# Side-chain changes in a minibinder against a Micrococcus thioredoxin

Target, thiol reductase thioredoxin from Micrococcus: MTVVALTDQSFVSVVATTELVVVDFWASWCSPCRAFGAIYERSSVEQSHVLHARVDITSELQAAHVARVAAVPALLGYRDGARVFSHTGTLSEPALARIVQALNESRRSGAGVEAVSDATEMEVDPLEQEHTHPVIPPRW

Starting minibinder, 63 residues: MEELIRKLERLKEKNSGDLEAADFYEFSIELMRKLGGKMNEEQQEEFYRYAEMRGEEILRRNA

This is the structural model for those sequences.
């Protein structure tokens, strides 16, 4: 087993000190999250050059808070401590493979990661941007 | 679930002097509102206990 469980105590330090990390945010009461487990485990073996981690959002609420995760399942990708993609919702095995591969390729190129999603995303994005407005912060 | 949300709201207000803790409680309230419908009562109570405990850890760390 190569999937590492992160805690409120370890999440920030592991993400900050690891070159490439994907993090699966899950909960035991979330049936789609449990179904994703086998897919995620296979990915961790097949692409072991990317650290595959998981966070139980029920018990590790500070980690979920820091990561701004408000829905499960969710997958976040980090490169050298910087979040370079996020995905909310279910994720197929081929889609996961493409995301992990894209993260690995971004390291070699130094460019940003192009998020790859073939599932319904667009749940809640805690990183909404003040994209076009120079001063007014909320877009609600 | 409404009772548990009110408890979290009280924790947020009681600890408004600690901005990190207040923000954490606000996040916990948001999570309960968005995901609480997927949890049974026992799971909601467990969520609340963790939220209370983690908020207290933030307060101790900042004390």
């Amino acid at each position: 087993m190569t999937v590492v469980a992160l805690t409120d105590q370890s999440f920030v330090s592991v993400v900050a000190t690891t070159e490439l990390v994907v993090v699966d945010f899950w909960a035991s009461w979330c049936s789609p999250c449990r179904a994703f487990g086998a897919i995620y485990e296979r990915s961790s073996v097949e692409q072991s050059h990317v650290l595959h981690a998981r966070v139980d959002i029920t018990s590790e609420l500070q980690a979920a808070h820091v990561a701004r995760v408000a829905a499960v399942p969710a997958l976040l990708g980090y490169r050298d401590g910087a979040r370079v993609f996020s995905h909310t919702g279910t994720l197929s095995e081929p889609a996961l493979a493409r995301i992990v591969q894209a993260l690995n390729e971004s390291r070699r190129s130094g460019a940003g990661v192009e998020a790859v999603s073939d599932a319904t995303e667009m749940e809640v994005d805690p990183l909404e941007q003040e994209h076009t407005h120079p001063v007014i912060p909320p877009r609600w | 679930m409404e009772e548990l949300i009110r408890k979290l709201e009280r924790l947020k207000e009681k600890n408004s002097g600690d901005l990190e803790a207040a923000d954490f409680y606000e996040f916990s309230i948001e999570l309960m509102r968005k995901l609480g419908g997927k949890m049974n009562e026992e799971q909601q109570e467990e969520f609340y206990r963790y939220a209370e405990m983690r908020g207290e850890e933030i307060l101790r760390r900042n004390a």

The binder's second and third helices faced a site built from helical and loop residues. There the target offered nonpolar surface at Trp29, Leu61, Ala64, Val69 and Ala70, alongside polar or charged groups at Asp8, Thr58, Ser59, Gln62, His65 and Arg68. All structures and effects on binding described here were computed, not measured. Every mutation was made in the binder and judged against the parent sequence, meaning the best design up to that point.

## 1. Leu31→Val/Arg54→Lys

Leu31, in helix 2, rested against target Ala70. Arg54, in helix 3, formed a salt bridge with target Asp8 and hydrogen bonds with Gln62 and the Ser59 backbone. The predicted binding outcome, relative to the start, was a gain, and this variant became the parent sequence.

Val31 still touched Ala70, and Lys54 retained Asp8 and Gln62. Binder Phe27 and Glu30 now reached Ala70 too, suggesting that the smaller valine let helix 2 settle closer, although neither mutation was tested alone.

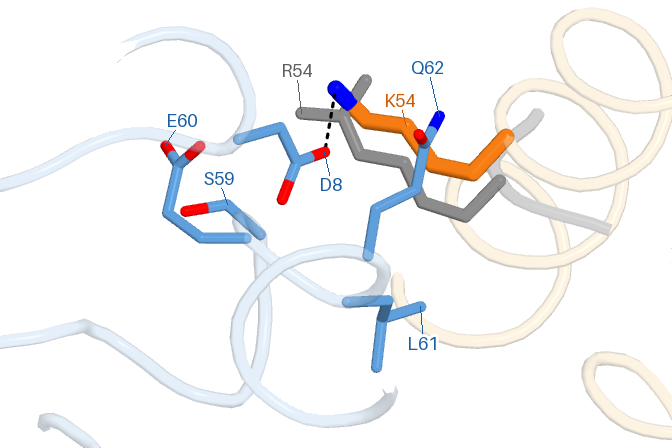
Arg54→Lys, with the old side chain gray, the new one orange, and target Asp8, Ser59 and Gln62 blue. Throughout, dashed lines are the polar contacts of just the one model drawn; the discussion ignores those that don't recur across predictions.

## 2. Asp23→Leu

Asp23, in helix 2, made a hydrogen bond to target His65 and a salt bridge with Arg68. Leucine here was expected to lower affinity sharply. The binder could no longer be placed reliably, plausibly because a hydrocarbon side chain can supply neither interaction.

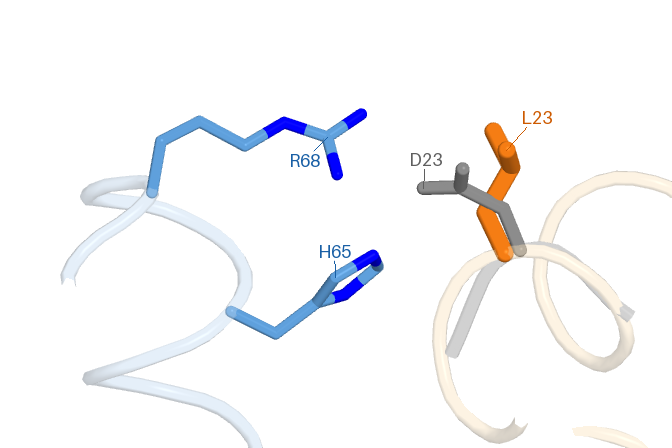
Asp23→Leu, overlaid on the parent's pose beside target His65 and Arg68.

## 3. Asp23→Lys

This mutation reversed the charge facing target His65 and Arg68. In predicted binding, the advantage went to the parent sequence by a wide margin. No dependable arrangement emerged, and repulsion from Arg68 may have compounded the loss of the salt bridge.

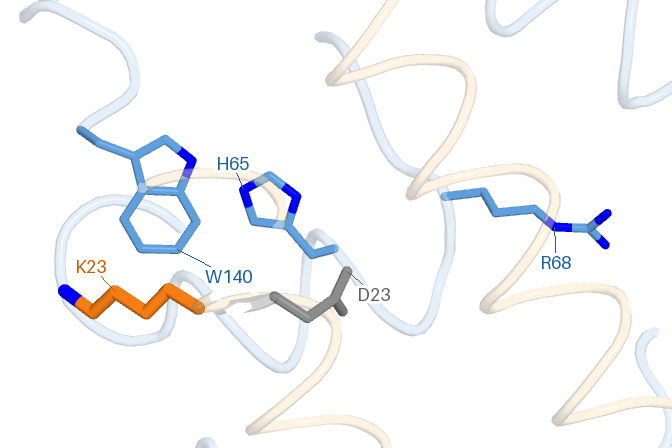
Asp23→Lys with target His65, Arg68 and Trp140.

## 4. Asp23→Ala

Alanine trimmed the same partner of target His65 and Arg68 to a methyl group. The variant was predicted to bind far worse, and its placement was uncertain. Since greasy, positive and small replacements all failed, the carboxylate itself was probably what mattered.

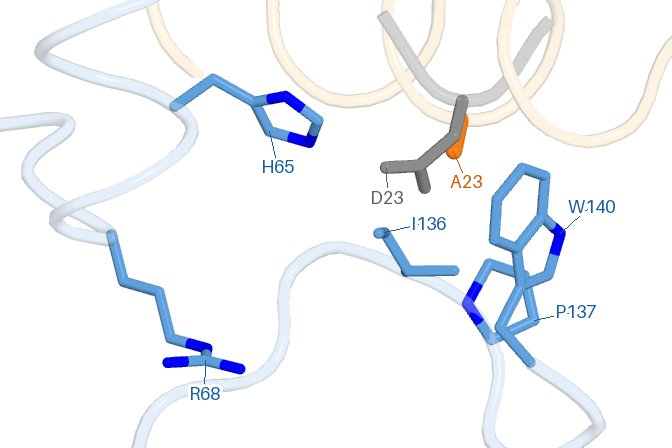
Asp23→Ala with target His65, Arg68, Ile136, Pro137 and Trp140.

## 5. Phe27→His

Phe27, in helix 2, lay across target Ala64, His65, Val69 and Ala70. Carrying histidine, the modelled complex appeared much less stable than the parent's. Its geometry was unresolved, but a smaller, more polar ring likely suited this mostly nonpolar patch poorly.

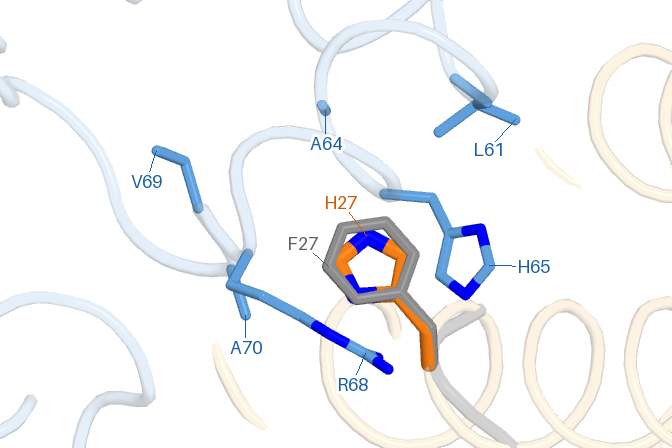
Phe27→His, superimposed on the parent's pose near target Ala64, His65, Val69 and Ala70.

## 6. Lys54→Asn

Lys54 paired with target Asp8 and contacted Gln62. The computed outcome for asparagine was a wash, so the parent sequence kept lysine.

Asn54 lost the salt bridge but hydrogen-bonded to Gln62, while binder Phe27 gained contact with target Arg68. The charge pair seemed dispensable, perhaps because these contacts compensated.

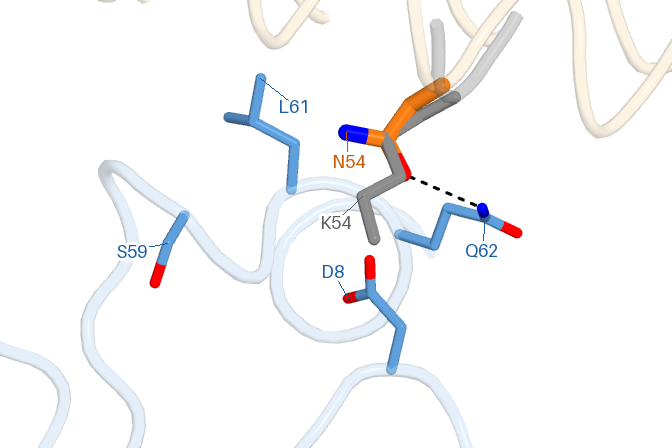
Lys54→Asn among target Asp8, Ser59, Leu61 and Gln62.

## 7. Glu20→Leu

Glu20, in helix 2, only grazed target His65. Leucine was expected to reduce affinity greatly, and it left the binding mode undefined. So slight an original contact did not explain the loss.

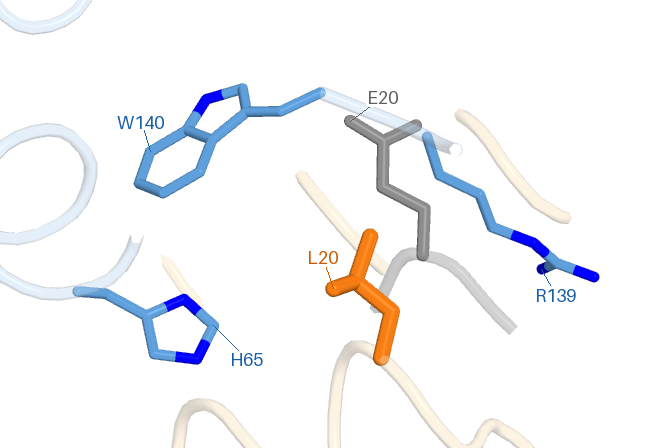
Glu20→Leu with target His65, Arg139 and Trp140.

## 8. Lys34→Val

Lys34, in helix 2, leaned on target Ala70. The predicted binding comparison with valine strongly favored the parent sequence, and the variant had no trustworthy placement. Short, β-branched valine may have lacked the reach of lysine or weakened the helix, and it also removed a charge.

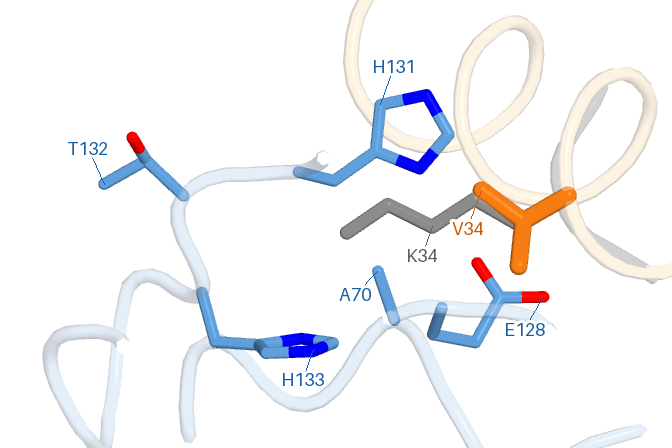
Lys34→Val, laid onto the parent's pose, with target Ala70, Glu128, His131 and His133.

## 9. Lys54→His/Arg61→Leu

Binder Lys54 engaged target Asp8 and Gln62, and binder Arg61, farther along helix 3, hydrogen-bonded to that same glutamine. The double variant was predicted to bind much worse.

His54 hydrogen-bonded to Gln62 without reaching Asp8, and the new leucine made no lasting contact. Binder Phe24 and Glu57 also lost their hold on Gln62. Because asparagine had shed the salt bridge harmlessly, the thinning of contacts around Gln62 was the likelier cause, though the two mutations could not be separated.

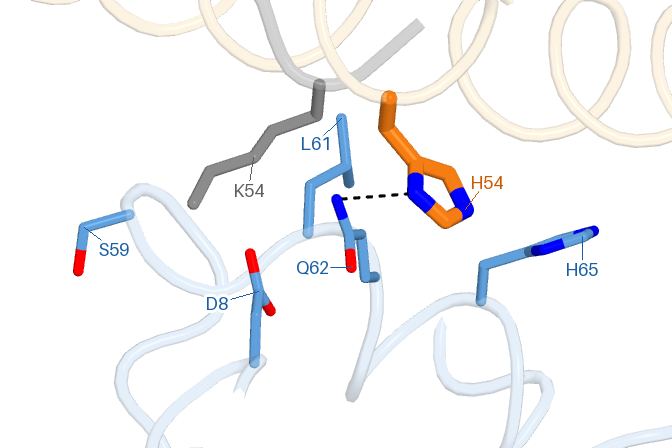
Lys54→His near target Asp8, Ser59 and Gln62.

## 10. Gln43→Met/Phe47→Val

In helix 3, Gln43 met target Trp29 and Phe47 covered target Leu61. With both mutations, the computed complex appeared far less stable and had no well-defined arrangement. Valine may have left a gap over Leu61, but methionine could also have contributed.

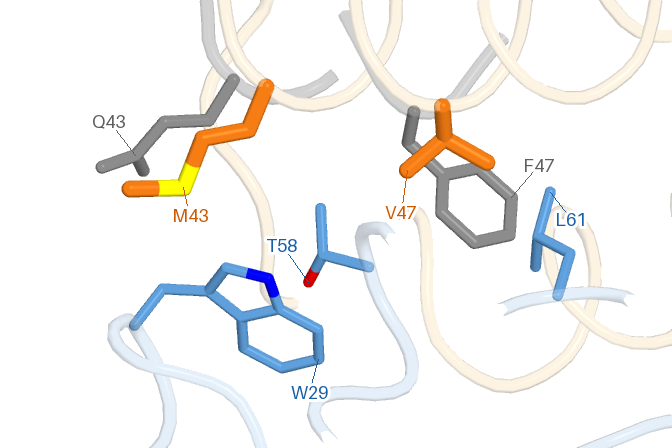
Gln43→Met/Phe47→Val with target Trp29, Thr58 and Leu61.

## 11. Val31→Phe

Val31 sat against target Ala70. For phenylalanine, the predicted outcome was a large loss, with no reliable docking. Both leucine and valine had fitted here, so the rigid ring probably exceeded the available room.

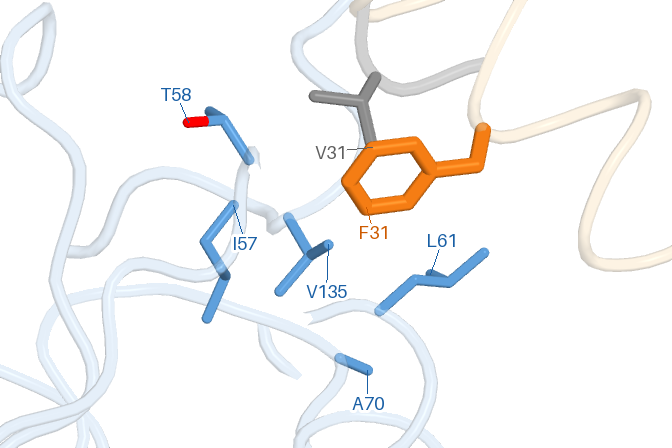
Val31→Phe with target Ile57, Thr58, Leu61 and Ala70.

## 12. Phe24→Leu/Lys38→Met

Phe24 contacted target Leu61, Gln62 and His65, while Lys38, at the end of helix 2, lay against target Trp29. Together the mutations were expected to weaken binding severely. New contacts could not be assigned with confidence. Losing the broad aromatic face at position 24 was a plausible cause, but this pair alone could not establish it.

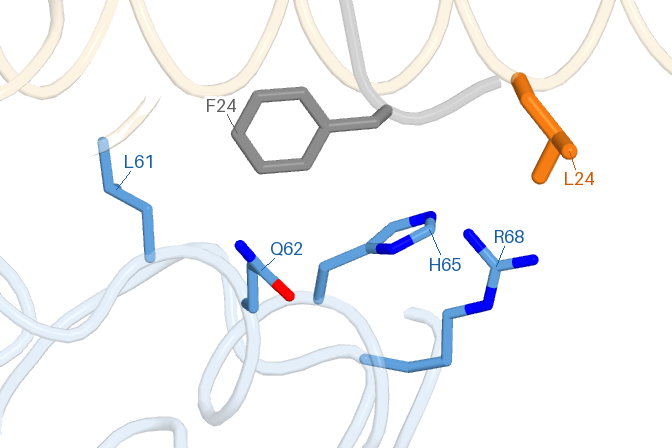
Phe24→Leu, overlaid on the parent's pose beside target Leu61, Gln62 and His65.

## 13. Tyr50→Val

Tyr50, in helix 3, touched target Ser59. In predicted binding, the advantage went to the variant by a wide margin, and it became the parent sequence.

Val50 merely brushed target Thr58, Ser59 and Leu61, but binder Phe27 gained contacts with Leu61 and Arg68. Removing the bulky tyrosine may have let the rest of the interface seat better. A side chain can touch the target and still be in the way.

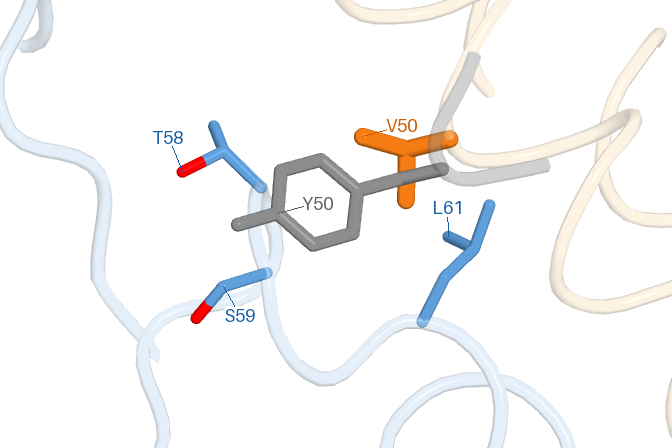
Tyr50→Val near target Thr58, Ser59 and Leu61.

## 14. Met39→Glu

Met39, in the loop between helices 2 and 3, nestled against target Trp29. The glutamate variant was predicted to bind far worse than the new parent.

Glu39 found no steady partner, and binder Leu35 lost target Ala71, although binder Phe47 picked up target Thr58. A carboxylate is costly to bury and probably preferred water to the tryptophan ring.

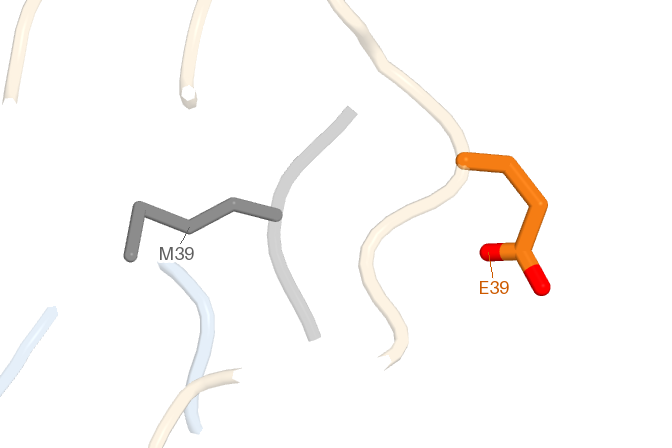
Met39→Glu, with the parent binder laid onto the new pose and no target residue near enough to draw.

## 15. Lys38→Met

Lys38, another neighbor of target Trp29, was now mutated alone. Carrying methionine, the modelled complex appeared more stable, and this variant became the parent sequence.

Met38 kept Trp29 and added target Cys30, so a flexible, uncharged chain seemed to suit this nonpolar spot. This pointed to Phe24→Leu as the problem in variant 12, although the parent had changed in between.

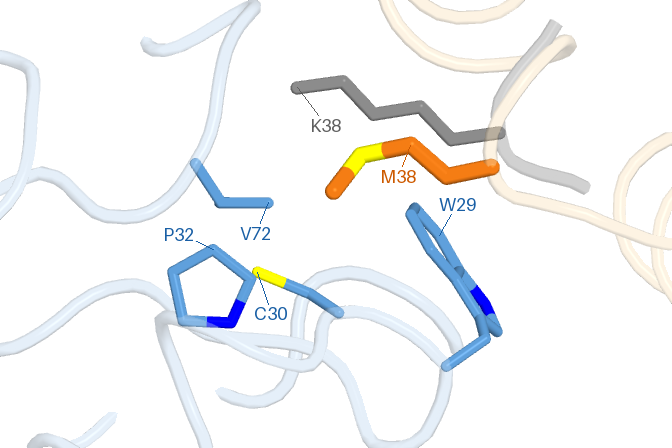
Lys38→Met with target Trp29, Cys30, Pro32 and Val72.

## 16. Ala51→Asp

Ala51, in helix 3, made only glancing contact with target Leu61. The computed outcome for aspartate was a heavy loss, and the binder's position became uncertain. The mutation likely forced a charge into a tight, nonpolar space.

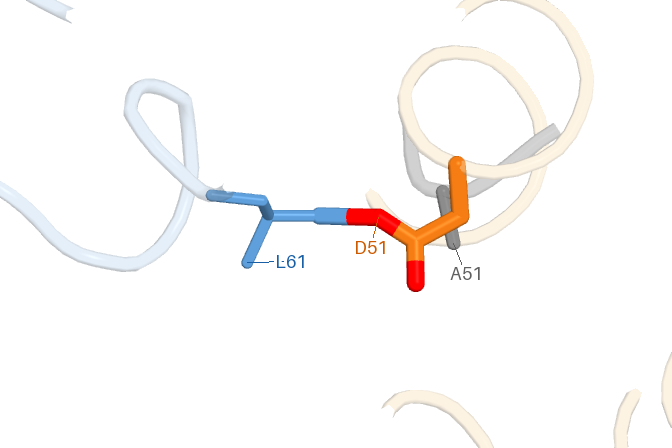
Ala51→Asp with target Leu61.

## 17. Phe27→Ser

By now Phe27 spanned target Leu61, Ala64, His65, Arg68, Val69 and Ala70. Serine was expected to cut affinity steeply. Ser27 retained only His65, which, together with the histidine result, suggested a need for a large hydrophobic side chain.

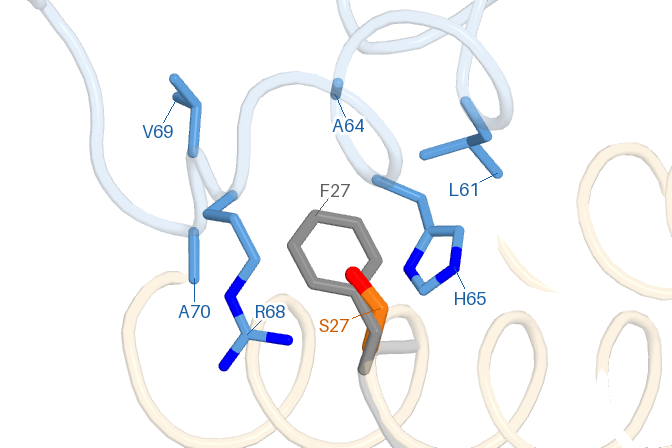
Phe27→Ser with target Leu61, Ala64, His65, Arg68, Val69 and Ala70.

## 18. Lys34→Phe

Lys34 still rested on target Ala70. Against phenylalanine, the parent sequence held the predicted advantage.

Phe34 kept Ala70, and binder Leu35 even gained target Val72, so the contacts did not explain the decline. It was milder than with valine, but both results hinted that lysine's charge or flexibility was useful.

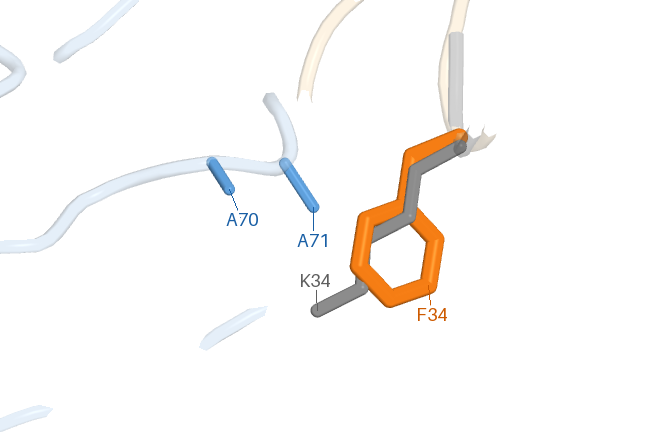
Lys34→Phe beside target Ala70 and Ala71.

## 19. Phe24→Gln

Phe24 lay over target Leu61, Gln62 and His65. The glutamine variant was predicted to bind much worse.

Gln24 hydrogen-bonded to His65 and the Leu61 backbone but gave up the packing against Leu61, and binder Asp23 and Phe27 both lost target Arg68. The new hydrogen bonds, which had to compete with water, apparently could not repay those losses.

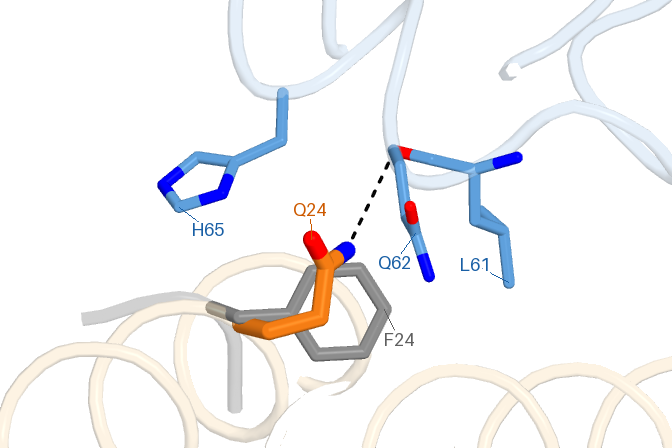
Phe24→Gln with target Leu61, Gln62 and His65.

## The final design and what the target wants

The best design was variant 15, carrying Leu31→Val/Lys38→Met/Tyr50→Val/Arg54→Lys. It was predicted to bind far better than the start, with a confidently modelled interface.

Final sequence: MEELIRKLERLKEKNSGDLEAADFYEFSIEVMRKLGGMMNEEQQEEFYRVAEMKGEEILRRNA

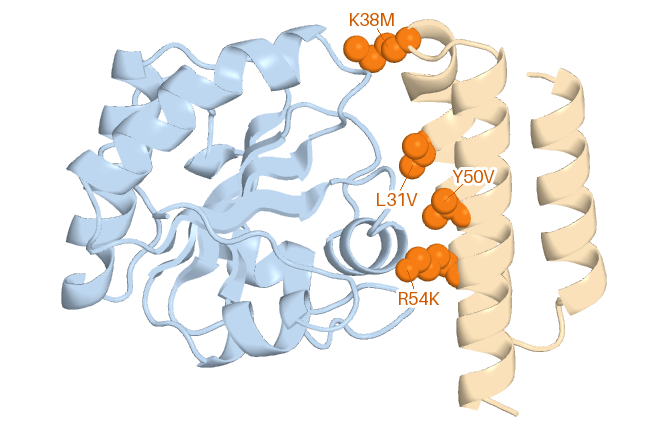
The final complex, with the target pale blue, the binder pale orange and the side chains that differ from the start as orange spheres.

The predictions favored an interface anchored by helix 2, with phenylalanines at binder positions 24 and 27 over the target's Leu61 to Ala70 stretch, and aspartate at 23 facing target His65 and Arg68. Around target Trp29, they favored methionines at 38 and 39. Small side chains suited binder positions 31, 50 and 51, and Glu20 and Lys34 were best retained, for less clear reasons. In helix 3, position 54 accepted lysine or asparagine. Keeping binder Phe47 on target Leu61 and binder Arg61 on target Gln62 also looked prudent, though that evidence came from paired mutations.

The predictions disfavored removing the carboxylate at binder position 23, making 24 or 27 smaller or polar, placing an aromatic ring at 31 or 50, and introducing a negative charge at 39 or 51.